# A minibinder on a helical surface of a bacterial adenylate cyclase

The surface that the binder covered on its target, a bacterial adenylate cyclase, was formed by short helices and adjoining loops. It displayed leucine, phenylalanine and proline side chains alongside an arginine, a glutamate and some exposed backbone.

Target sequence: MADTIIFGVDMSSDSGKNIDLSNPVQIADGIYWIGFHDKEAGLHCNPYLLIDGDEAVLFDPGSVPHFPVVLSMVCKLVSFDQITHIVVSHQDPDLCGAIPRFEELIYGVGGECDISAHTRASVLISHYGVRSKFYNVDMNGWKLTLKSGRTLEFIFTPYLHFPGAYMTYDSRSKILFSGDVFGAFSFDWNLFANEYYLEAMKAFHENYMPGKNFVNKAMEKLEKLDIKIIAPQHGSIINKDAPRYINALKNIECGDYLFENGD

Starting binder, 89 residues: SELSKVIALLRLFARFMQEGGDIETVIDTLKIAIDLVENPEVKEKLKKLLEKVESGEIDSVEQDEIDIAALDNPENLDLFRKNGFKVNV

In silico complex, binder last:
Amino acid sequence: MADTIIFGVDMSSDSGKNIDLSNPVQIADGIYWIGFHDKEAGLHCNPYLLIDGDEAVLFDPGSVPHFPVVLSMVCKLVSFDQITHIVVSHQDPDLCGAIPRFEELIYGVGGECDISAHTRASVLISHYGVRSKFYNVDMNGWKLTLKSGRTLEFIFTPYLHFPGAYMTYDSRSKILFSGDVFGAFSFDWNLFANEYYLEAMKAFHENYMPGKNFVNKAMEKLEKLDIKIIAPQHGSIINKDAPRYINALKNIECGDYLFENGD
Amino acid sequence: SELSKVIALLRLFARFMQEGGDIETVIDTLKIAIDLVENPEVKEKLKKLLEKVESGEIDSVEQDEIDIAALDNPENLDLFRKNGFKVNV
Repeated sequence: MADTIIFGVDMSSDSGKNIDLSNPVQIADGIYWIGFHDKEAGLHCNPYLLIDGDEAVLFDPGSVPHFPVVLSMVCKLVSFDQITHIVVSHQDPDLCGAIPRFEELIYGVGGECDISAHTRASVLISHYGVRSKFYNVDMNGWKLTLKSGRTLEFIFTPYLHFPGAYMTYDSRSKILFSGDVFGAFSFDWNLFANEYYLEAMKAFHENYMPGKNFVNKAMEKLEKLDIKIIAPQHGSIINKDAPRYINALKNIECGDYLFENGD
Repeated sequence: SELSKVIALLRLFARFMQEGGDIETVIDTLKIAIDLVENPEVKEKLKKLLEKVESGEIDSVEQDEIDIAALDNPENLDLFRKNGFKVNV
């Protein structure tokens, strides 16, 4: 029993049912899921917070409607001036729409941050009315080094599903922040992947990703990494057997022209 | 500090009220600020503001009017007044 507990969560077959989703959930030392559960939607957005000493990195902070929930989670963990980096996997409004509201809070207490994004995304993200400087990952060596010397590696995954999409890998925790890749629709959602998640994940990619060559190239990059946890923007966190999920996507059939009868 | 957080949240709330944001999101932002306030007297004043916003009695709040709601410590009130902040709840 004790051997299945990871970061205060009982990882036994029933452990996902008892997680208090009204508070941040620690997934590694200093790394938290700070999202919400929407029972009615069947799709869950997953912002994350990484705390490293006196600074913090806010991943994919969410949409305007989600802002109050994510804000309440952030308030339980850090002061706003500790947030020095906002890292966004791509430009979609469900990941980026709340950025200006978080900026108002950060700068309002005398803090300062930048926004990590691919240049293909930052030209679009600017239209949300952001005030922070961009740290374009493709122009800065595909890495971000924090004050402590901790380095976040950015992994380019173009067209999954956005031309400028990328993932972030933290070698200290061995967590991959994967954006939309490894996401799923869930009927019976848990924060952590259960025995049904592999098939739910595959179904999502079969219908959402543009073609298997883009997915295969991304999986080839990931096979070279020591990944312990996959933390997607949607669906469940994969905290066991990451290679199994990577392998499941390598040969996935997906495509954009699934129209029938002369579409 | 908690006082700095409350001030920043209330200033965001005031701006959002002025810019015509989604009323449910605006109300939820104010509720988060109220939960962070520890002083019961200030908390009650903010709850009364929330009631006025929820009823539609007020549809905008000036930045200066919000700053006094962040005075969770009586020793800071005199300092804020000396620096030109308006006290109005």

The binder's first helix lay against target F67, L71, F80, R101, E104 and L105, while its second crossed target P68, L71, S72 and C75. All structures and outcomes described here came from prediction rather than measurement.

## Round 1: F16→M/V61→I

Binder F16, in the first helix, rested against target R101, while V61, in a loop, had no regular partner on the target. The pair was a predicted gain for binding and was kept. M16 still met R101, and I61 stayed out of contact. Flexible methionine may have fitted the arginine's aliphatic stem better, but neither mutation was tested alone.

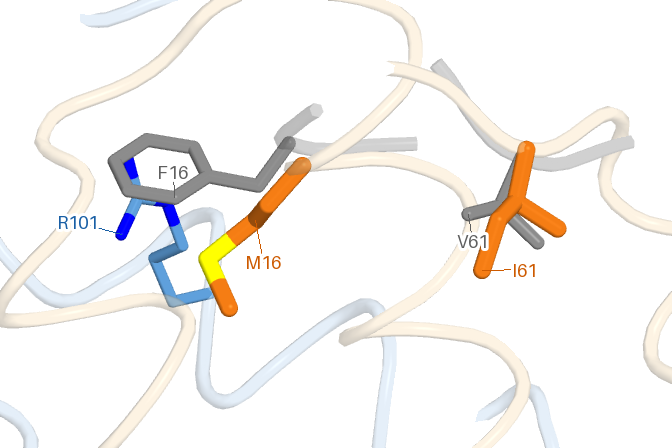
F16→M/V61→I with target R101, showing old side chains in gray, new ones in orange and the target in blue. Throughout, dashed lines are the polar contacts of just the one model drawn; the description keeps to bonds found in a majority of the models.

## Round 2: A8→L/T25→I

Binder A8, in the first helix, touched target F80, and T25, in the second, touched target P68. Computed scoring placed the pair far below the best design so far, and it was dropped. No reliable binding arrangement emerged. Leucine may have crowded a space suited to alanine, although isoleucine could equally have been responsible.

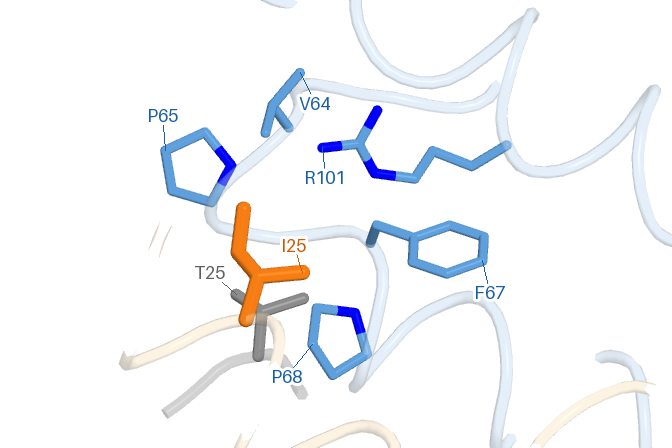
T25→I with target V64, P65, F67, P68 and R101.

## Round 3: S4→V

Binder S4, early in the first helix, only grazed target V109. With S4→V, predicted binding appeared enhanced, and the mutation was retained. V4 settled against V109, suggesting that a nonpolar branch covered this hydrophobic side chain better than a small hydroxyl group did.

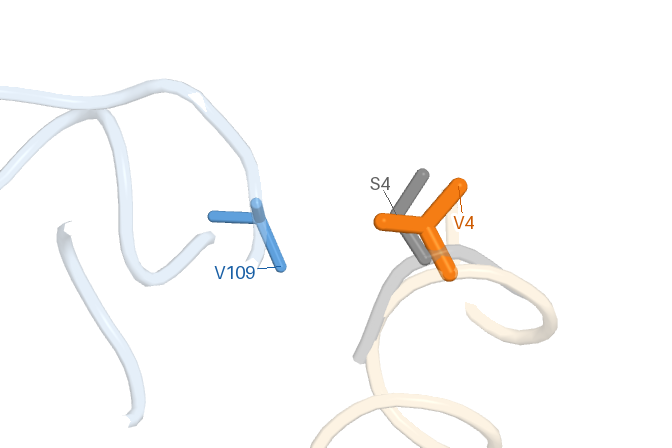
S4→V with target V109.

## Round 4: L12→A/I32→V

Binder L12, in the first helix, lay among target F67, R101, E104 and L105; I32, in the second, covered target P68, L71 and S72. The pair was a large predicted loss for binding and was discarded. The variant could not be placed with confidence. Both mutations removed hydrophobic bulk, and either might have left the interface underfilled.

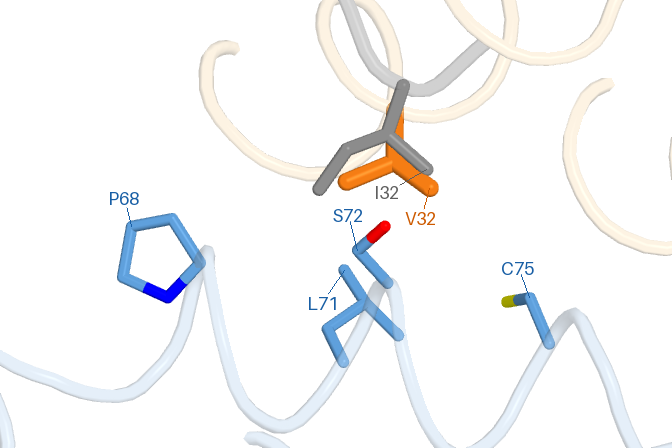
I32→V with target P68, L71, S72 and C75.

## Round 5: L9→G/R15→L

In the binder's first helix, L9 contacted target L71, F80 and L105, and R15 formed a salt bridge with target E104. The prediction put the pair far below the best design so far, which stood. The variant's position on the target was uncertain. Losing a hydrophobic side chain, losing a charge pair or loosening the helix with glycine could each have contributed.

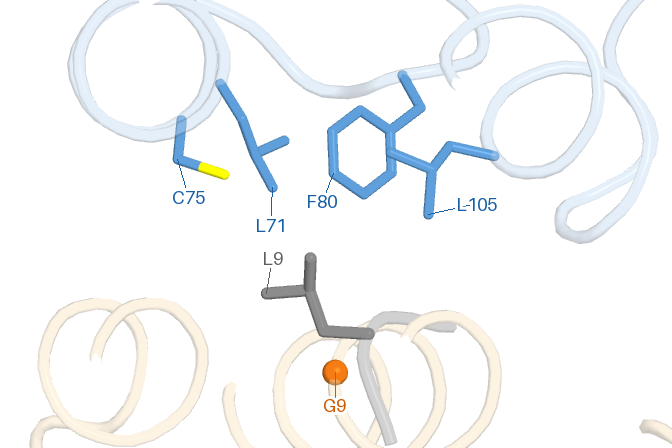
L9→G, laid onto the earlier design's pose, with target L71, C75, F80 and L105.

## Round 6: D35→E

Binder D35, in the second helix, made no lasting contact with the target. In the presence of D35→E, modelled binding appeared diminished, so aspartate stayed. E35 found no partner either, while binder K5 stopped packing against target C75. The effect may have been indirect; contacts at position 35 did not explain it.

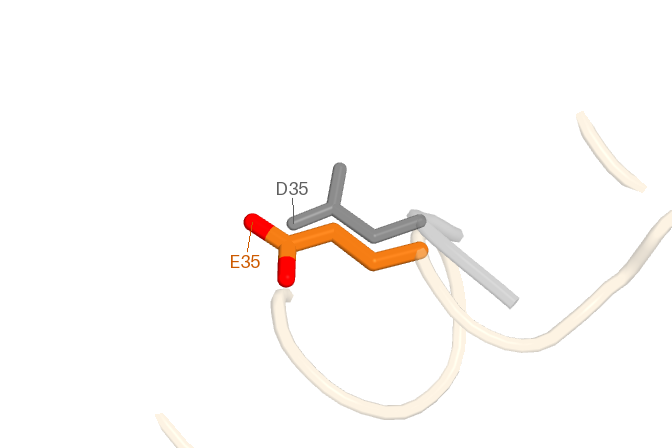
D35→E, with no target residue near enough to be drawn.

## Round 7: I32→V/V89→I

Binder I32 spanned target P68, L71 and S72, while the terminal V89 lay outside the interface. The pair was a computed gain for binding and was carried forward. V32 held L71 and S72 but released P68, and I89 made no regular contact. These contacts did not explain the gain, and neither mutation could take sole credit. The tolerance of valine did point to L12→A as the likelier cause of the loss in round 4.

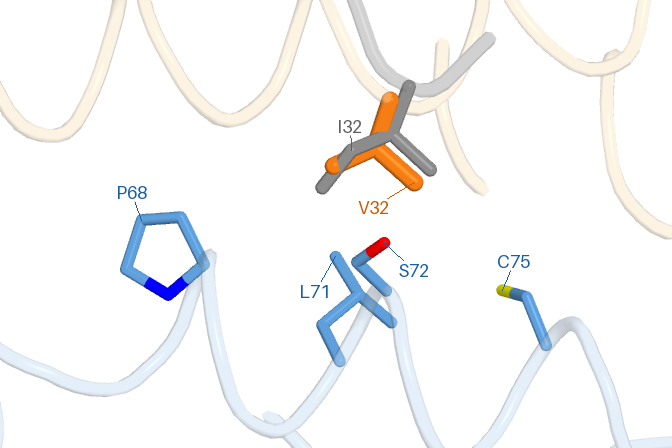
I32→V with target P68, L71, S72 and C75.

## Round 8: S1→Y/M16→D/T25→Y

Binder S1, at the chain's start, brushed target S79; M16 lightly touched target R101; and T25 rested on target P68. Computed scoring set the trio far below the best design so far, and it was rejected. No dependable complex was obtained. Tyrosine may have been too large beside P68, or aspartate unfavorable in the helix despite the nearby arginine, but the causes could not be separated.

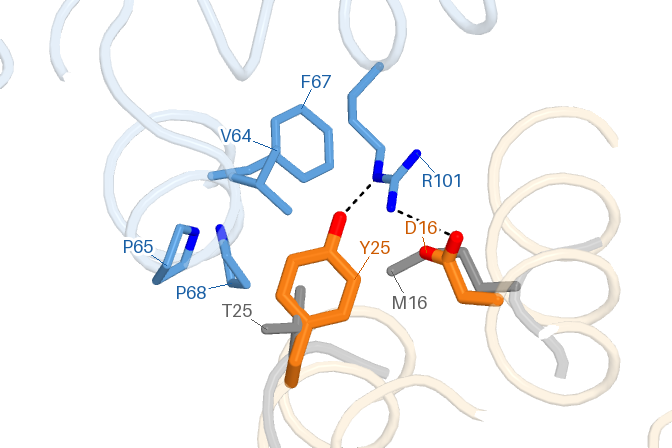
T25→Y/M16→D with target V64, P65, F67, P68 and R101.

## Round 9: D72→T

Binder D72, in the fourth helix, did not engage the target. With D72→T, predicted binding appeared essentially unaffected, and the mutation was not adopted. T72 was likewise unengaged, which probably explained why removing the charge mattered little.

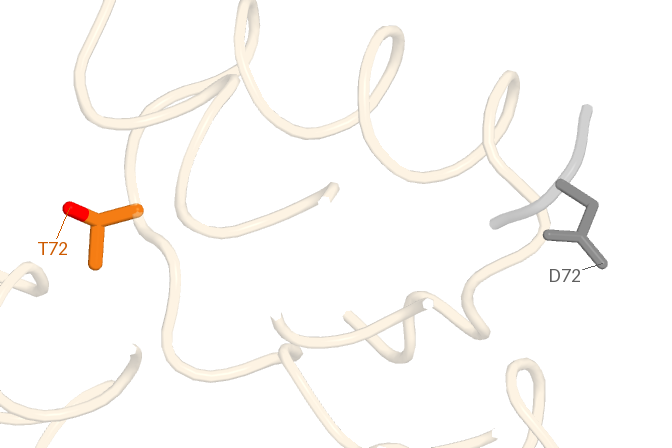
D72→T, with the old binder laid onto the new pose and no target residue near enough to be drawn.

## Round 10: L12→I/V32→N

Binder L12 sat against target F67, E104 and L105, and V32 against target L71 and S72. The pair was a large loss for predicted binding and was set aside. The new contacts could not be established. Isoleucine branches nearer the backbone than leucine and may have fitted poorly, or polar asparagine may have been costly to bury against L71.

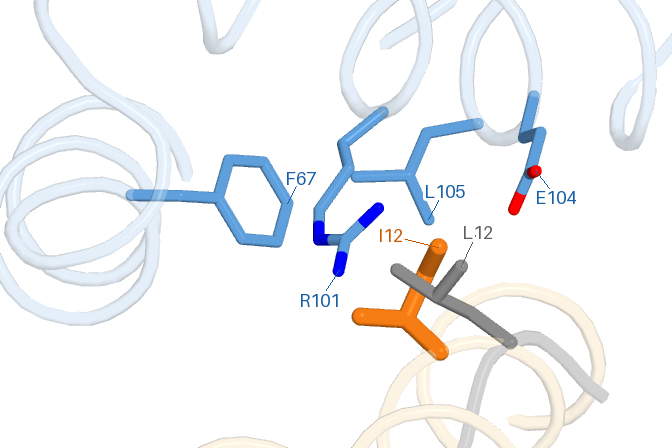
L12→I with target F67, R101, E104 and L105.

## Round 11: L9→G

Binder L9, which bridged target L71, F80 and L105, was now mutated alone. The calculation placed L9→G far below the best design so far, and it was dropped. G9 made no lasting contact, and the binder shifted: its V32 reached target P68, while its K5 lost target F80 and the hydrogen bonds to the backbone of target C75 and V78. The leucine had apparently held the first helix in position, and its removal could have sufficed for the loss in round 5.

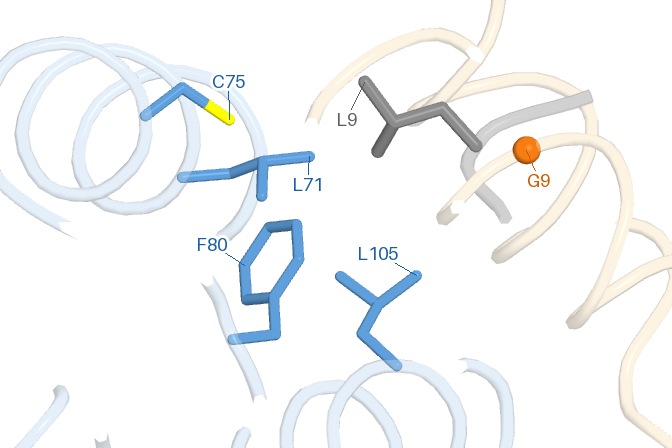
L9→G with target L71, C75, F80 and L105.

## Round 12: K5→V

Binder K5, in the first helix, hydrogen-bonded to the backbone of target C75 and V78 and leaned on C75 and F80. K5→V was roughly binding-neutral in the prediction, and lysine stayed. V5 only skimmed target F80 and V109. Binder A8 exchanged target F80 for G108, and binder L9 lost target L71 and F80. The contacts did not explain why so many losses cost so little, but the hydrogen bonds seemed dispensable.

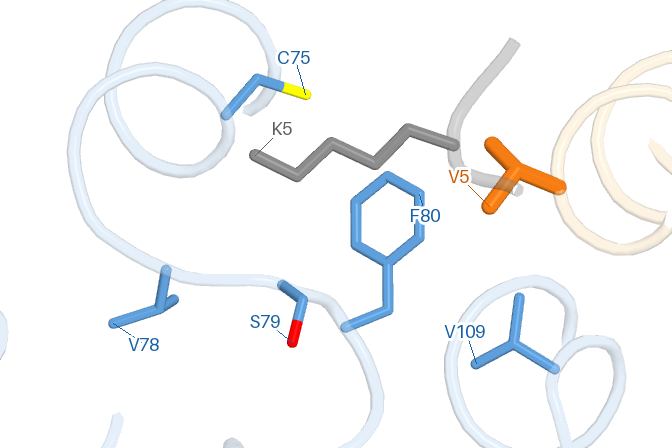
K5→V with target C75, V78, S79, F80 and V109.

## Round 13: L9→I

Binder L9 still lay between target L71, F80 and L105. In the presence of L9→I, modelled binding appeared enhanced, and the mutation was kept. I9 retained L71 and F80 but not L105, and binder V32 picked up target P68. Unlike glycine, isoleucine preserved hydrophobic bulk, and its different branching may have seated both helices better.

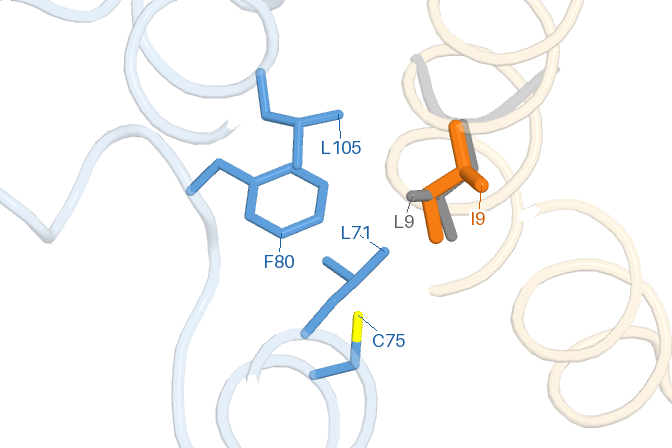
L9→I with target L71, C75, F80 and L105.

## Round 14: G21→A/Q63→E/I68→K

Binder G21, in a loop, and Q63 and I68, in the fourth helix, had no regular target contacts. Computed scoring placed the trio above the best design so far, and it was accepted. A21 just reached target R101, while E63 and K68 stayed off the interface. A stiffer loop or a more polar fourth helix may have helped, but the contacts offered little explanation and no mutation was isolated.

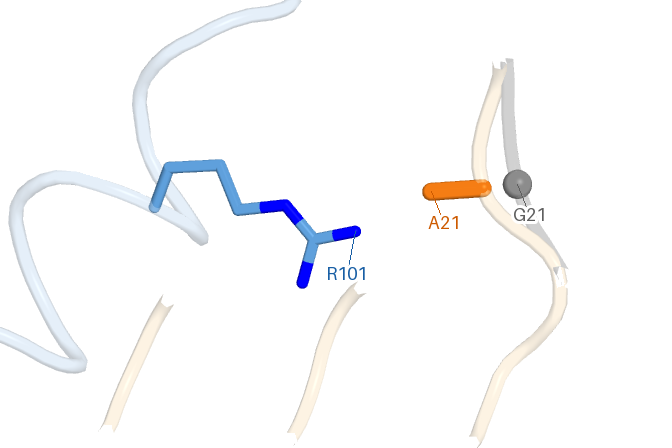
G21→A with target R101.

## The resulting design

The best design overall had this sequence: SELVKVIAILRLFARMMQEGADIETVIDTLKVAIDLVENPEVKEKLKKLLEKVESGEIDSIEEDEIDKAALDNPENLDLFRKNGFKVNI

It carried S4→V/L9→I/F16→M/G21→A/I32→V/V61→I/Q63→E/I68→K/V89→I and was predicted to bind far better than the starting design. Its confidently modelled interface also included binder F85 against target V109, and binder E19 in a salt bridge with target R101, although close to the like charge of target E104.

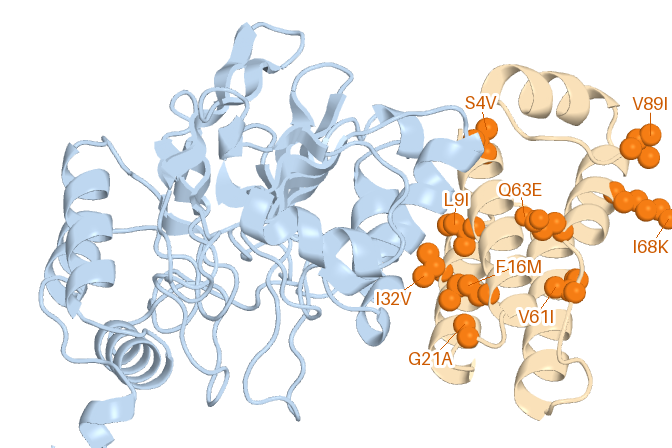
The final complex, with the target in pale blue, the binder in pale orange and side chains that differ from the start as orange spheres.

## What this target wants from a binder

The predictions favored closely fitted aliphatic side chains on the binder's first two helices. The clearest evidence supported valine at position 4, against target V109, and isoleucine at 9, against target L71 and F80. Combined mutations suggested leucine at 12, against target F67 and L105, and valine or isoleucine at 32, over target P68 and L71.

Around this core, the favored design placed binder R15 by target E104, and binder M16 and E19 by target R101, though none was tested alone. Position 5 accepted either lysine or valine.

The predictions disfavored glycine at 9 strongly and glutamate at 35 plainly. With less certainty, because the mutations came in groups, they also argued against larger side chains at 8 and 25, a shortened or rebranched one at 12, aspartate at 16 and asparagine at 32.